# Shaping a minibinder against a bacterial DNA-binding protein

The starting design is a 93-residue minibinder that rests its third and fourth helices against the target, a bacterial DNA-binding protein.

Target: MDEKVKKWVIKAMEDYKTVENEFKLSEEEIVTSSVCFHCQQFVEKMLKAFLTSKGIDFGRTHNLEFLIKLCSDIDSEFKKLDVGNLSDYAVEVRYADEFYIPTLEEAKQAFEIAKKAKEFIFRKMEIREDELK

Starting binder: SNAADAAEAAEIQRMAEALENYPPEEFEKQLKKVVAKVAKLPLFTRKQVRQARFLLELYQIFIEDAEEAGDEDEDEIQAFGARVARSMQKILQ

A model of the two together, with the target as the first chain:
């Protein structure tokens, strides 16, 4: 695996593990804003890892739909990747006077999306988790 | 004990209110001070402490991302810091 690609995947997995650890807490202690933010960051970084592996320049962006569009131009199966409301968490951070606090149900849905995205993109990139050490 | 705790809570609230007035080169240092005080006092719930720590993490991630991209727009950094500061005030209420 190319070092630039590996760096993106390692950084994405730090976000993913942060979310996994959060869900080990009791429901009333879960910081849902952290969950949703890190789920969005994970998917964004994984899409960037895929594009980097293909030599595609994506510029400076946090727009998941744009990144998915670039990915789907290379591999049309990326059109099947449903990111639900994840893009709202990046946009709200940039434009609101304060950060939105998601519900626990929204956080659970964000993590389900992240888990599906991990499975899909890891398969597409043929990533083995033991390569990331 | 109760009067001292109320005085400390009021001080932390004032520190959180002042955060958005710091320039970017001082903001993280002052944010760390607020988080450290929130974490030390029994007045704040474990969730409030964790929320405060997330706001510090969020700021640090934003700054690191901007540095890696070579995009260190001071106005954008200051606007992000203001959002962090206002969110801190909200969680400490």
């Amino acid at each position: 695996m190319d070092e630039k690609v590996k760096k993106w995947v390692i950084k994405a997995m730090e976000d993913y593990k942060t979310v996994e650890n959060e869900f080990k807490l009791s429901e009333e202690e879960i910081v849902t804003s952290s969950v949703c933010f890190h789920c969005q960051q994970f998917v964004e970084k994984m899409l960037k890892a895929f594009l980097t592996s293909k030599g595609i320049d994506f510029g400076r962006t946090h727009n998941l739909e744009f990144l998915i569009k670039l990915c789907s131009d290379i591999d049309s199966e990326f059109k099947k990747l449903d990111v639900g409301n994840l893009s709202d968490y990046a946009v709200e951070v940039r434009y609101a006077d304060e950060f939105y606090i998601p519900t626990l149900e929204e956080a659970k849905q964000a993590f389900e999306i992240a888990k599906k995205a991990k499975e899909f993109i890891f398969r597409k990139m043929e990533i083995r988790e033991d390569e990331l050490k | 004990s109760n009067a001292a705790d109320a005085a400390e809570a009021a001080e932390i609230q004032r520190m959180a209110e002042a955060l958005e007035n710091y320039p970017p080169e001082e903001f993280e240092k002052q944010l760390k001070k607020v988080v450290a005080k929130v974490a030390k006092l029994p007045l704040f719930t474990r969730k409030q402490v964790r929320q405060a720590r997330f706001l510090l993490e969020l700021y640090q991630i934003f700054i690191e991302d901007a540095e890696e991209a070579g995009d260190e727009d001071e106005d954008e950094i200051q606007a992000f810091g203001a959002r962090v500061a206002r969110s801190m005030q909200k969680i400490l209420q």

On binder helix 3, F54, L58 and I61 gather around target F37, while R50 forms a salt bridge with target E22 and E57 hydrogen bonds to target H38. Helix 4 follows a target loop, where binder R83 bonds to the backbone. Both helices touch that loop's F99.

All structures and binding outcomes here are computed predictions, not measurements. Each trial alters the template, meaning the best design so far, and its changes are dropped unless it becomes the new template. Residues belong to the binder unless marked as the target's.

## 1. R50N + F54Y

Judged against the template, R50N + F54Y confers greatly diminished predicted binding. The variant cannot be placed reliably, so its contacts are unknown. Neutral asparagine cannot keep the salt bridge to target E22, and tyrosine adds a hydroxyl where F54 meets target S33, S34 and F37. Either could be responsible.

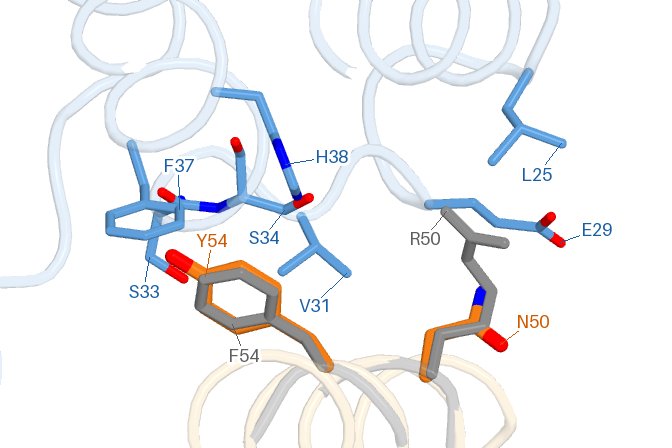
F54Y and R50N, overlaid on the template's pose near target E29 and F37, with old side chains gray, new ones orange and target residues blue. The close-ups each come from a single predicted structure, whose polar contacts are dashed; the text follows the consensus of the predictions, so the two can differ.

## 2. L55V + E57D + L58Q + E76D

As a result of L55V + E57D + L58Q + E76D, predicted affinity decreases. V55 and Q58 keep their packing partners, but D57 loses the hydrogen bond to target H38 and D76 the salt bridge to target R94. Aspartate retains glutamate's charge but is one carbon shorter, so reach may be the problem.

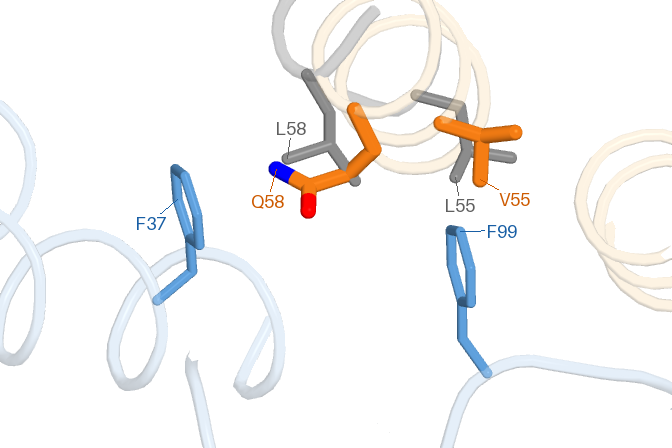
L58Q and L55V beside target F37 and F99.

## 3. R50E + R83E + R86K + K90I

Consider R50E + R83E + R86K + K90I. Relative to the template, modelled affinity is sharply lowered. Position 50 loses its salt bridge to target E22, and positions 83, 86 and 90 all let go of the target loop. The new glutamates probably suit these acidic surroundings poorly.

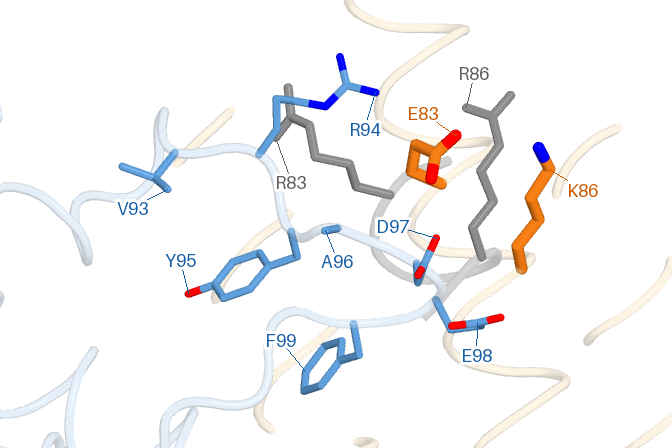
R83E and R86K along the target loop from V93 to F99.

## 4. L58G + D71E + F80V + K90R

With L58G + D71E + F80V + K90R included, the binder is expected to fall far short of the template. No dependable pose emerges. In the template, L58 touches target F37 and F99, and F80 also touches the latter, so shrinking both plausibly hollows out the hydrophobic interface. Glycine may also loosen helix 3.

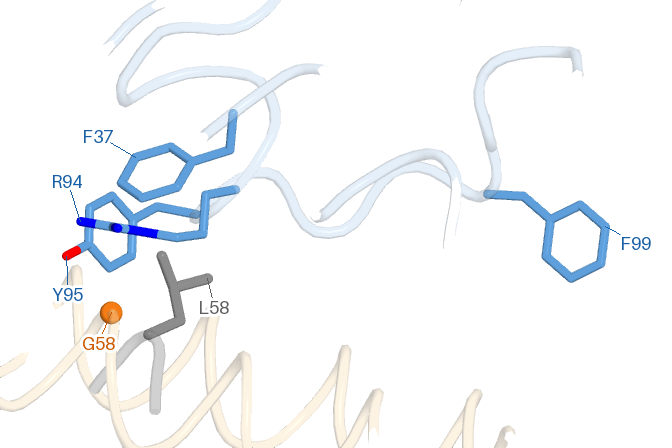
L58G with target F37, R94, Y95 and F99.

## 5. E67K + R83F

What E67K + R83F does to predicted binding is leave it about as is, and the template stays. Position 67 has no lasting target contact either way. F83 lies against target R94 and F99 but gives up arginine's backbone hydrogen bonds, while L58, F80 and V84 lose touch with target F99. The new ring's packing may offset those losses.

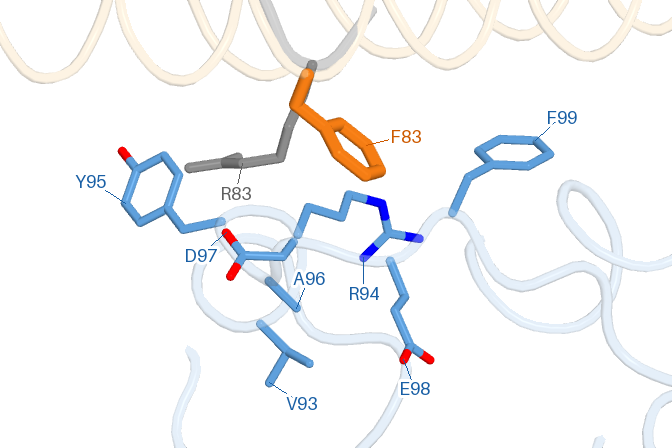
R83F beside the target loop, including R94 and F99.

## 6. A6E + F80Y + R83Y + S87A

Judged against the template, A6E + F80Y + R83Y + S87A confers improved predicted binding, and this variant becomes the template. Y83 and A87 rest against target F99 without their predecessors' hydrogen bonds, and K90 gains a bond to that residue's backbone. Y80 leaves target F99 and only grazes target V91, while E6 makes no lasting contact. Rearranged packing along the loop may explain the gain, but no single change can be credited.

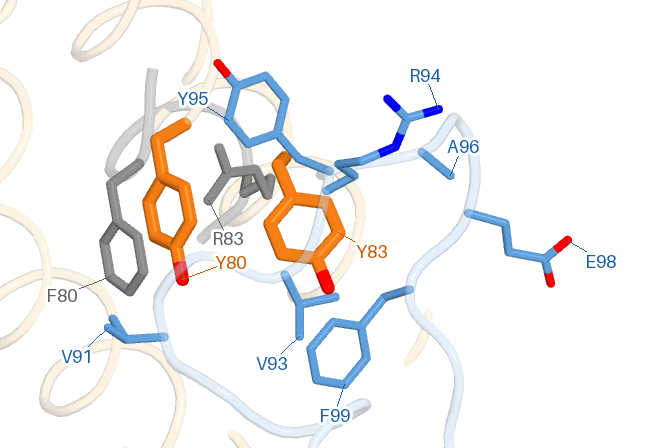
R83Y and F80Y near target V91, R94 and F99.

## 7. E57L + L58F

As a result of E57L + L58F, computed affinity decreases. Leucine cannot make glutamate's hydrogen bond to target H38 and merely brushes it. F58 meets target F37 as L58 does, gaining no new partner. The lost bond is a likely cause, though the added bulk could matter too.

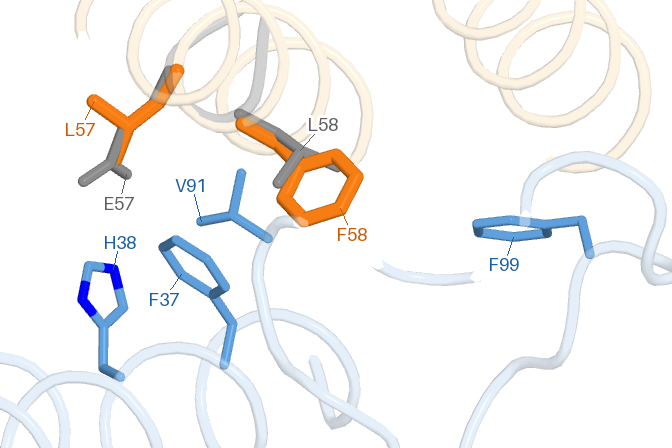
L58F and E57L near target F37 and H38.

## 8. F54W + E57D + A87P + K90S

Consider F54W + E57D + A87P + K90S. Relative to the template, predicted affinity is lowered. W54 extends its packing to target V31 and H38 and hydrogen bonds to target S33. However, D57 loses target H38, and S90 loses target F99 and I101. P87 still touches target F99, but proline may distort helix 4. Extra contacts at one position need not improve the whole.

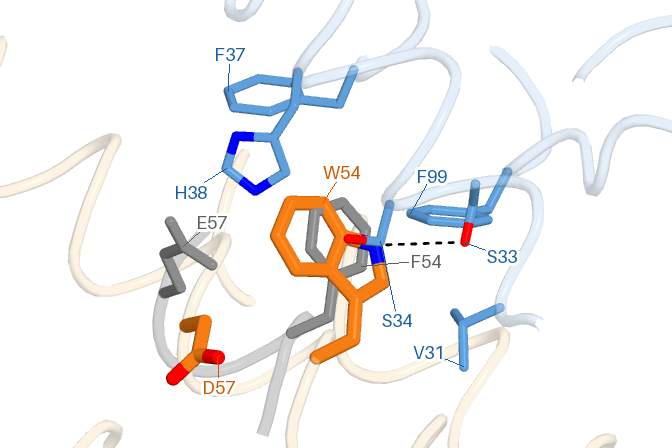
F54W and E57D with target V31, S33, F37 and H38.

## 9. K47Q + R50K + F54M + E57M

With K47Q + R50K + F54M + E57M included, the binder is predicted to underperform the template by a wide margin. K50 keeps the salt bridge to target E22, but the hydrogen bonds from positions 47, 50 and 57 to target E28, E29 and H38 disappear. M54 trades target S34 for target F99, and the binder shifts. The original polar contacts and rigid ring probably help seat helix 3.

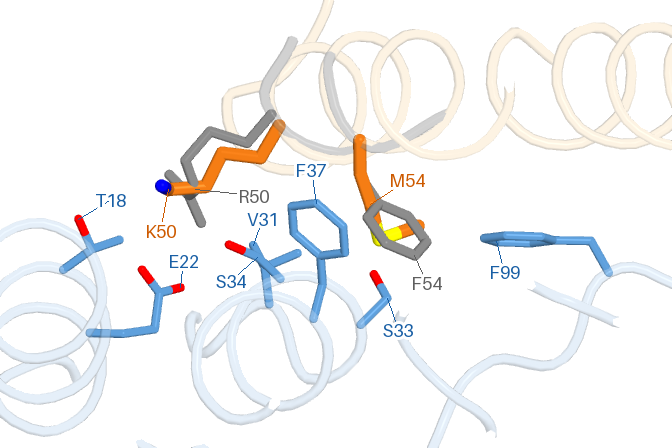
F54M and R50K near target E22, V31 and F37, with the old binder overlaid on the new pose.

## 10. D65N + A87G

What D65N + A87G does to predicted binding is strengthen it, so both changes enter the template. N65 keeps the hydrogen bond to target H62 and adds packing against it, while G87 hardly reaches target F99. Elsewhere, L58 regains target F99, the E68 backbone bonds to target R60, and Y80 bonds to the backbone of target V91. Removing a charge, a methyl group or both may let the helices settle more snugly.

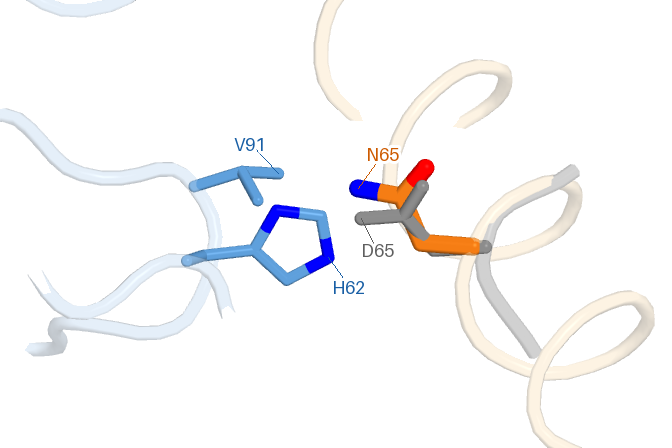
D65N with target H62 and V91.

## 11. N65D + Y83R

Judged against the template, N65D + Y83R confers much weaker modelled binding. Both changes restore starting residues. R83 bonds to the backbone of target V93 and A96, yet D65 scarcely meets target H62, and the bonds from K47, E68 and Y80 vanish. Arginine's local gains apparently fail to cover these wider losses.

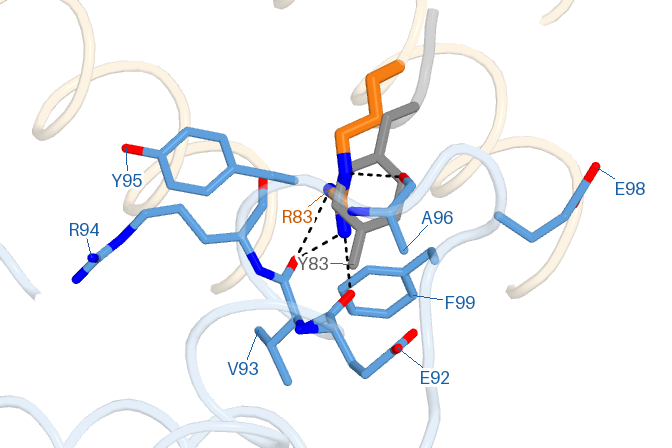
Y83R near target V93, R94, A96 and F99.

## 12. Q51K + F62N + E68D + K90R

As a result of Q51K + F62N + E68D + K90R, predicted affinity drops steeply. K51 and N62 keep much the same contacts, but D68 loses target R60, and R90, though still positive, loses the salt bridge to target E98. The binder also moves, separating L58 from target F99 and breaking Y80's bond to target V91. The cost may therefore be spread across the interface.

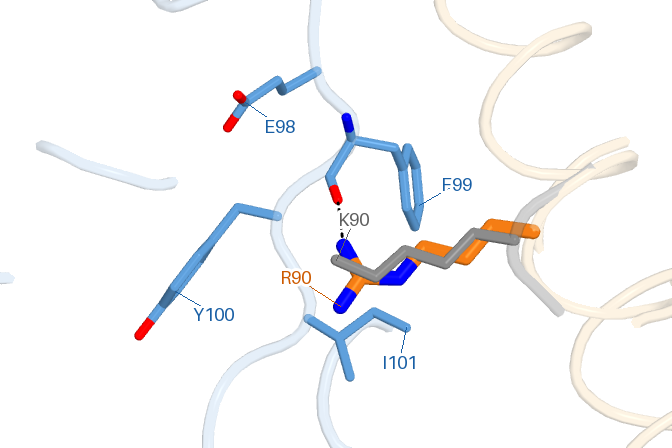
K90R beside target E98, F99, Y100 and I101.

## 13. E68K + A79G + R86L + K90M

Consider E68K + A79G + R86L + K90M. Relative to the template, computed affinity is lowered. K68 preserves the backbone bond to target R60, and the G79 backbone gains one to target R94. L86 and M90 still touch the loop but forfeit the hydrogen bonds to target D97 and F99 and the salt bridge to target E98. Nonpolar packing seems a poor substitute along this acidic stretch.

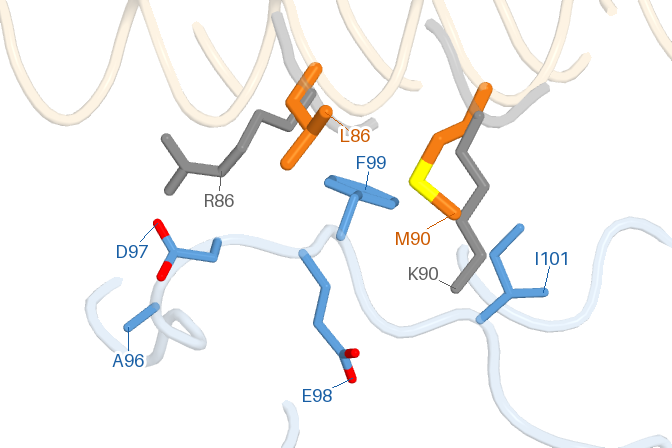
K90M and R86L near target D97, E98, F99 and I101.

## 14. L58E + R86V

As long as L58E + R86V is included, the binder is expected to underperform the template. E58 keeps target F37 but loses target F99, and V86 exchanges its hold on target D97 for packing against target A96. Y80 and K90 lose hydrogen bonds, despite new packing elsewhere. Those losses may contribute, as may placing a charge in a hydrophobic patch.

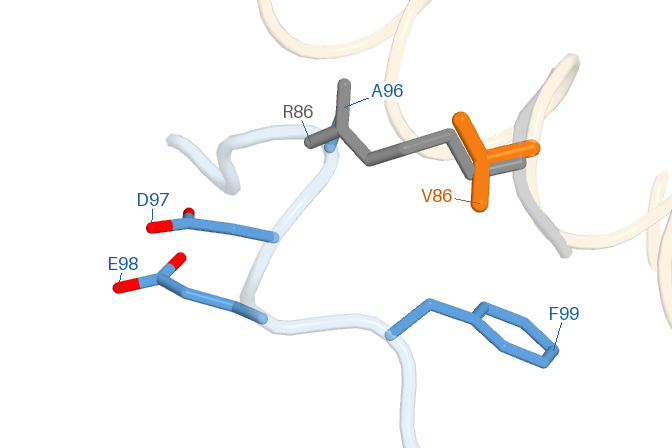
R86V beside target A96, D97, E98 and F99.

## 15. I61N + Y83R

What I61N + Y83R does to modelled binding is weaken it. N61 retains target F37 but loses target V91, and Y80's bond to that valine also breaks. R83 bonds to the backbone of target A96 while leaving target R94. Together with trial 11, this suggests that tyrosine suits position 83 better, although neither trial isolates it.

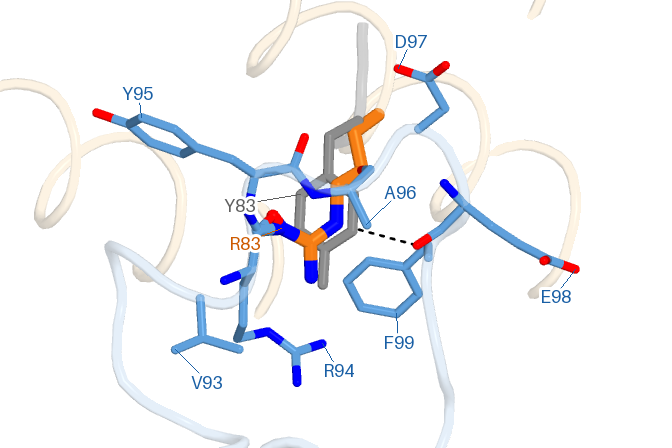
Y83R near target R94, Y95, A96 and F99.

## 16. K47R + F54Y + L58S + F62W

Judged against the template, K47R + F54Y + L58S + F62W confers severely diminished predicted binding. Y54 adds target V31, and W62 sits more fully against target V91. However, R47 loses the bond to target E28, S58 loses target F99, and N65 leaves target H62 for target Q41. The larger rings apparently cannot compensate.

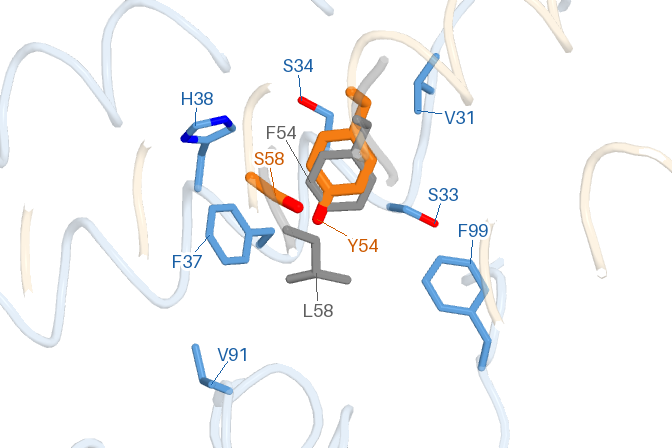
F54Y and L58S with target V31, S33, F37 and F99.

## The best design and what the target wants

The best design comes from trial 10 and is predicted to bind far better than the start, with a confidently modelled interface. It carries A6E + D65N + F80Y + R83Y + S87G.

Final binder: SNAADEAEAAEIQRMAEALENYPPEEFEKQLKKVVAKVAKLPLFTRKQVRQARFLLELYQIFIENAEEAGDEDEDEIQAYGAYVARGMQKILQ

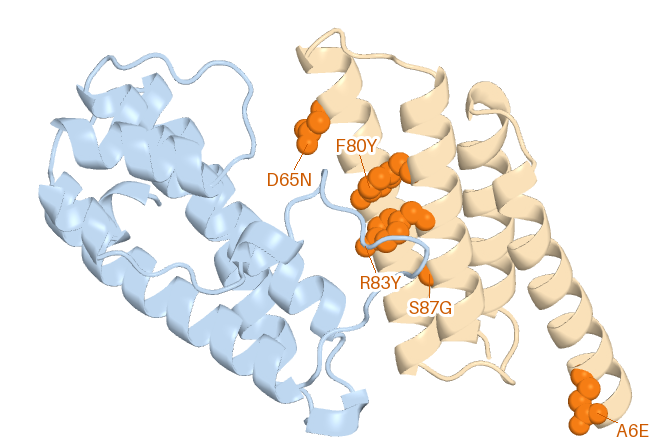
The final complex, with the target pale blue, the binder pale orange and side chains that differ from the start as orange spheres.

The predictions favor a hydrophobic center: F54, L58 and I61 around target F37, with L55, L58 and an aromatic residue at 83 against target F99. The best design pairs Y83 with a tyrosine at 80 that bonds to the target backbone and a very small residue at 87.

Around that center, they favor polar side chains with the right reach and charge. K47 and R50 engage target E22, E28 and E29, while R86 and K90 hold target D97 to F99. Glutamate at 57 reaches target H38, and neutral asparagine at 65 meets target H62.

The predictions argue against small or polar residues at 58, shortened or nonpolar ones at 57, and removing the positive charges at 50, 86 and 90. Larger rings at 54 and proline at 87 also appear only in poorer variants. Because every trial combines changes, these preferences are inferences from patterns across the variants.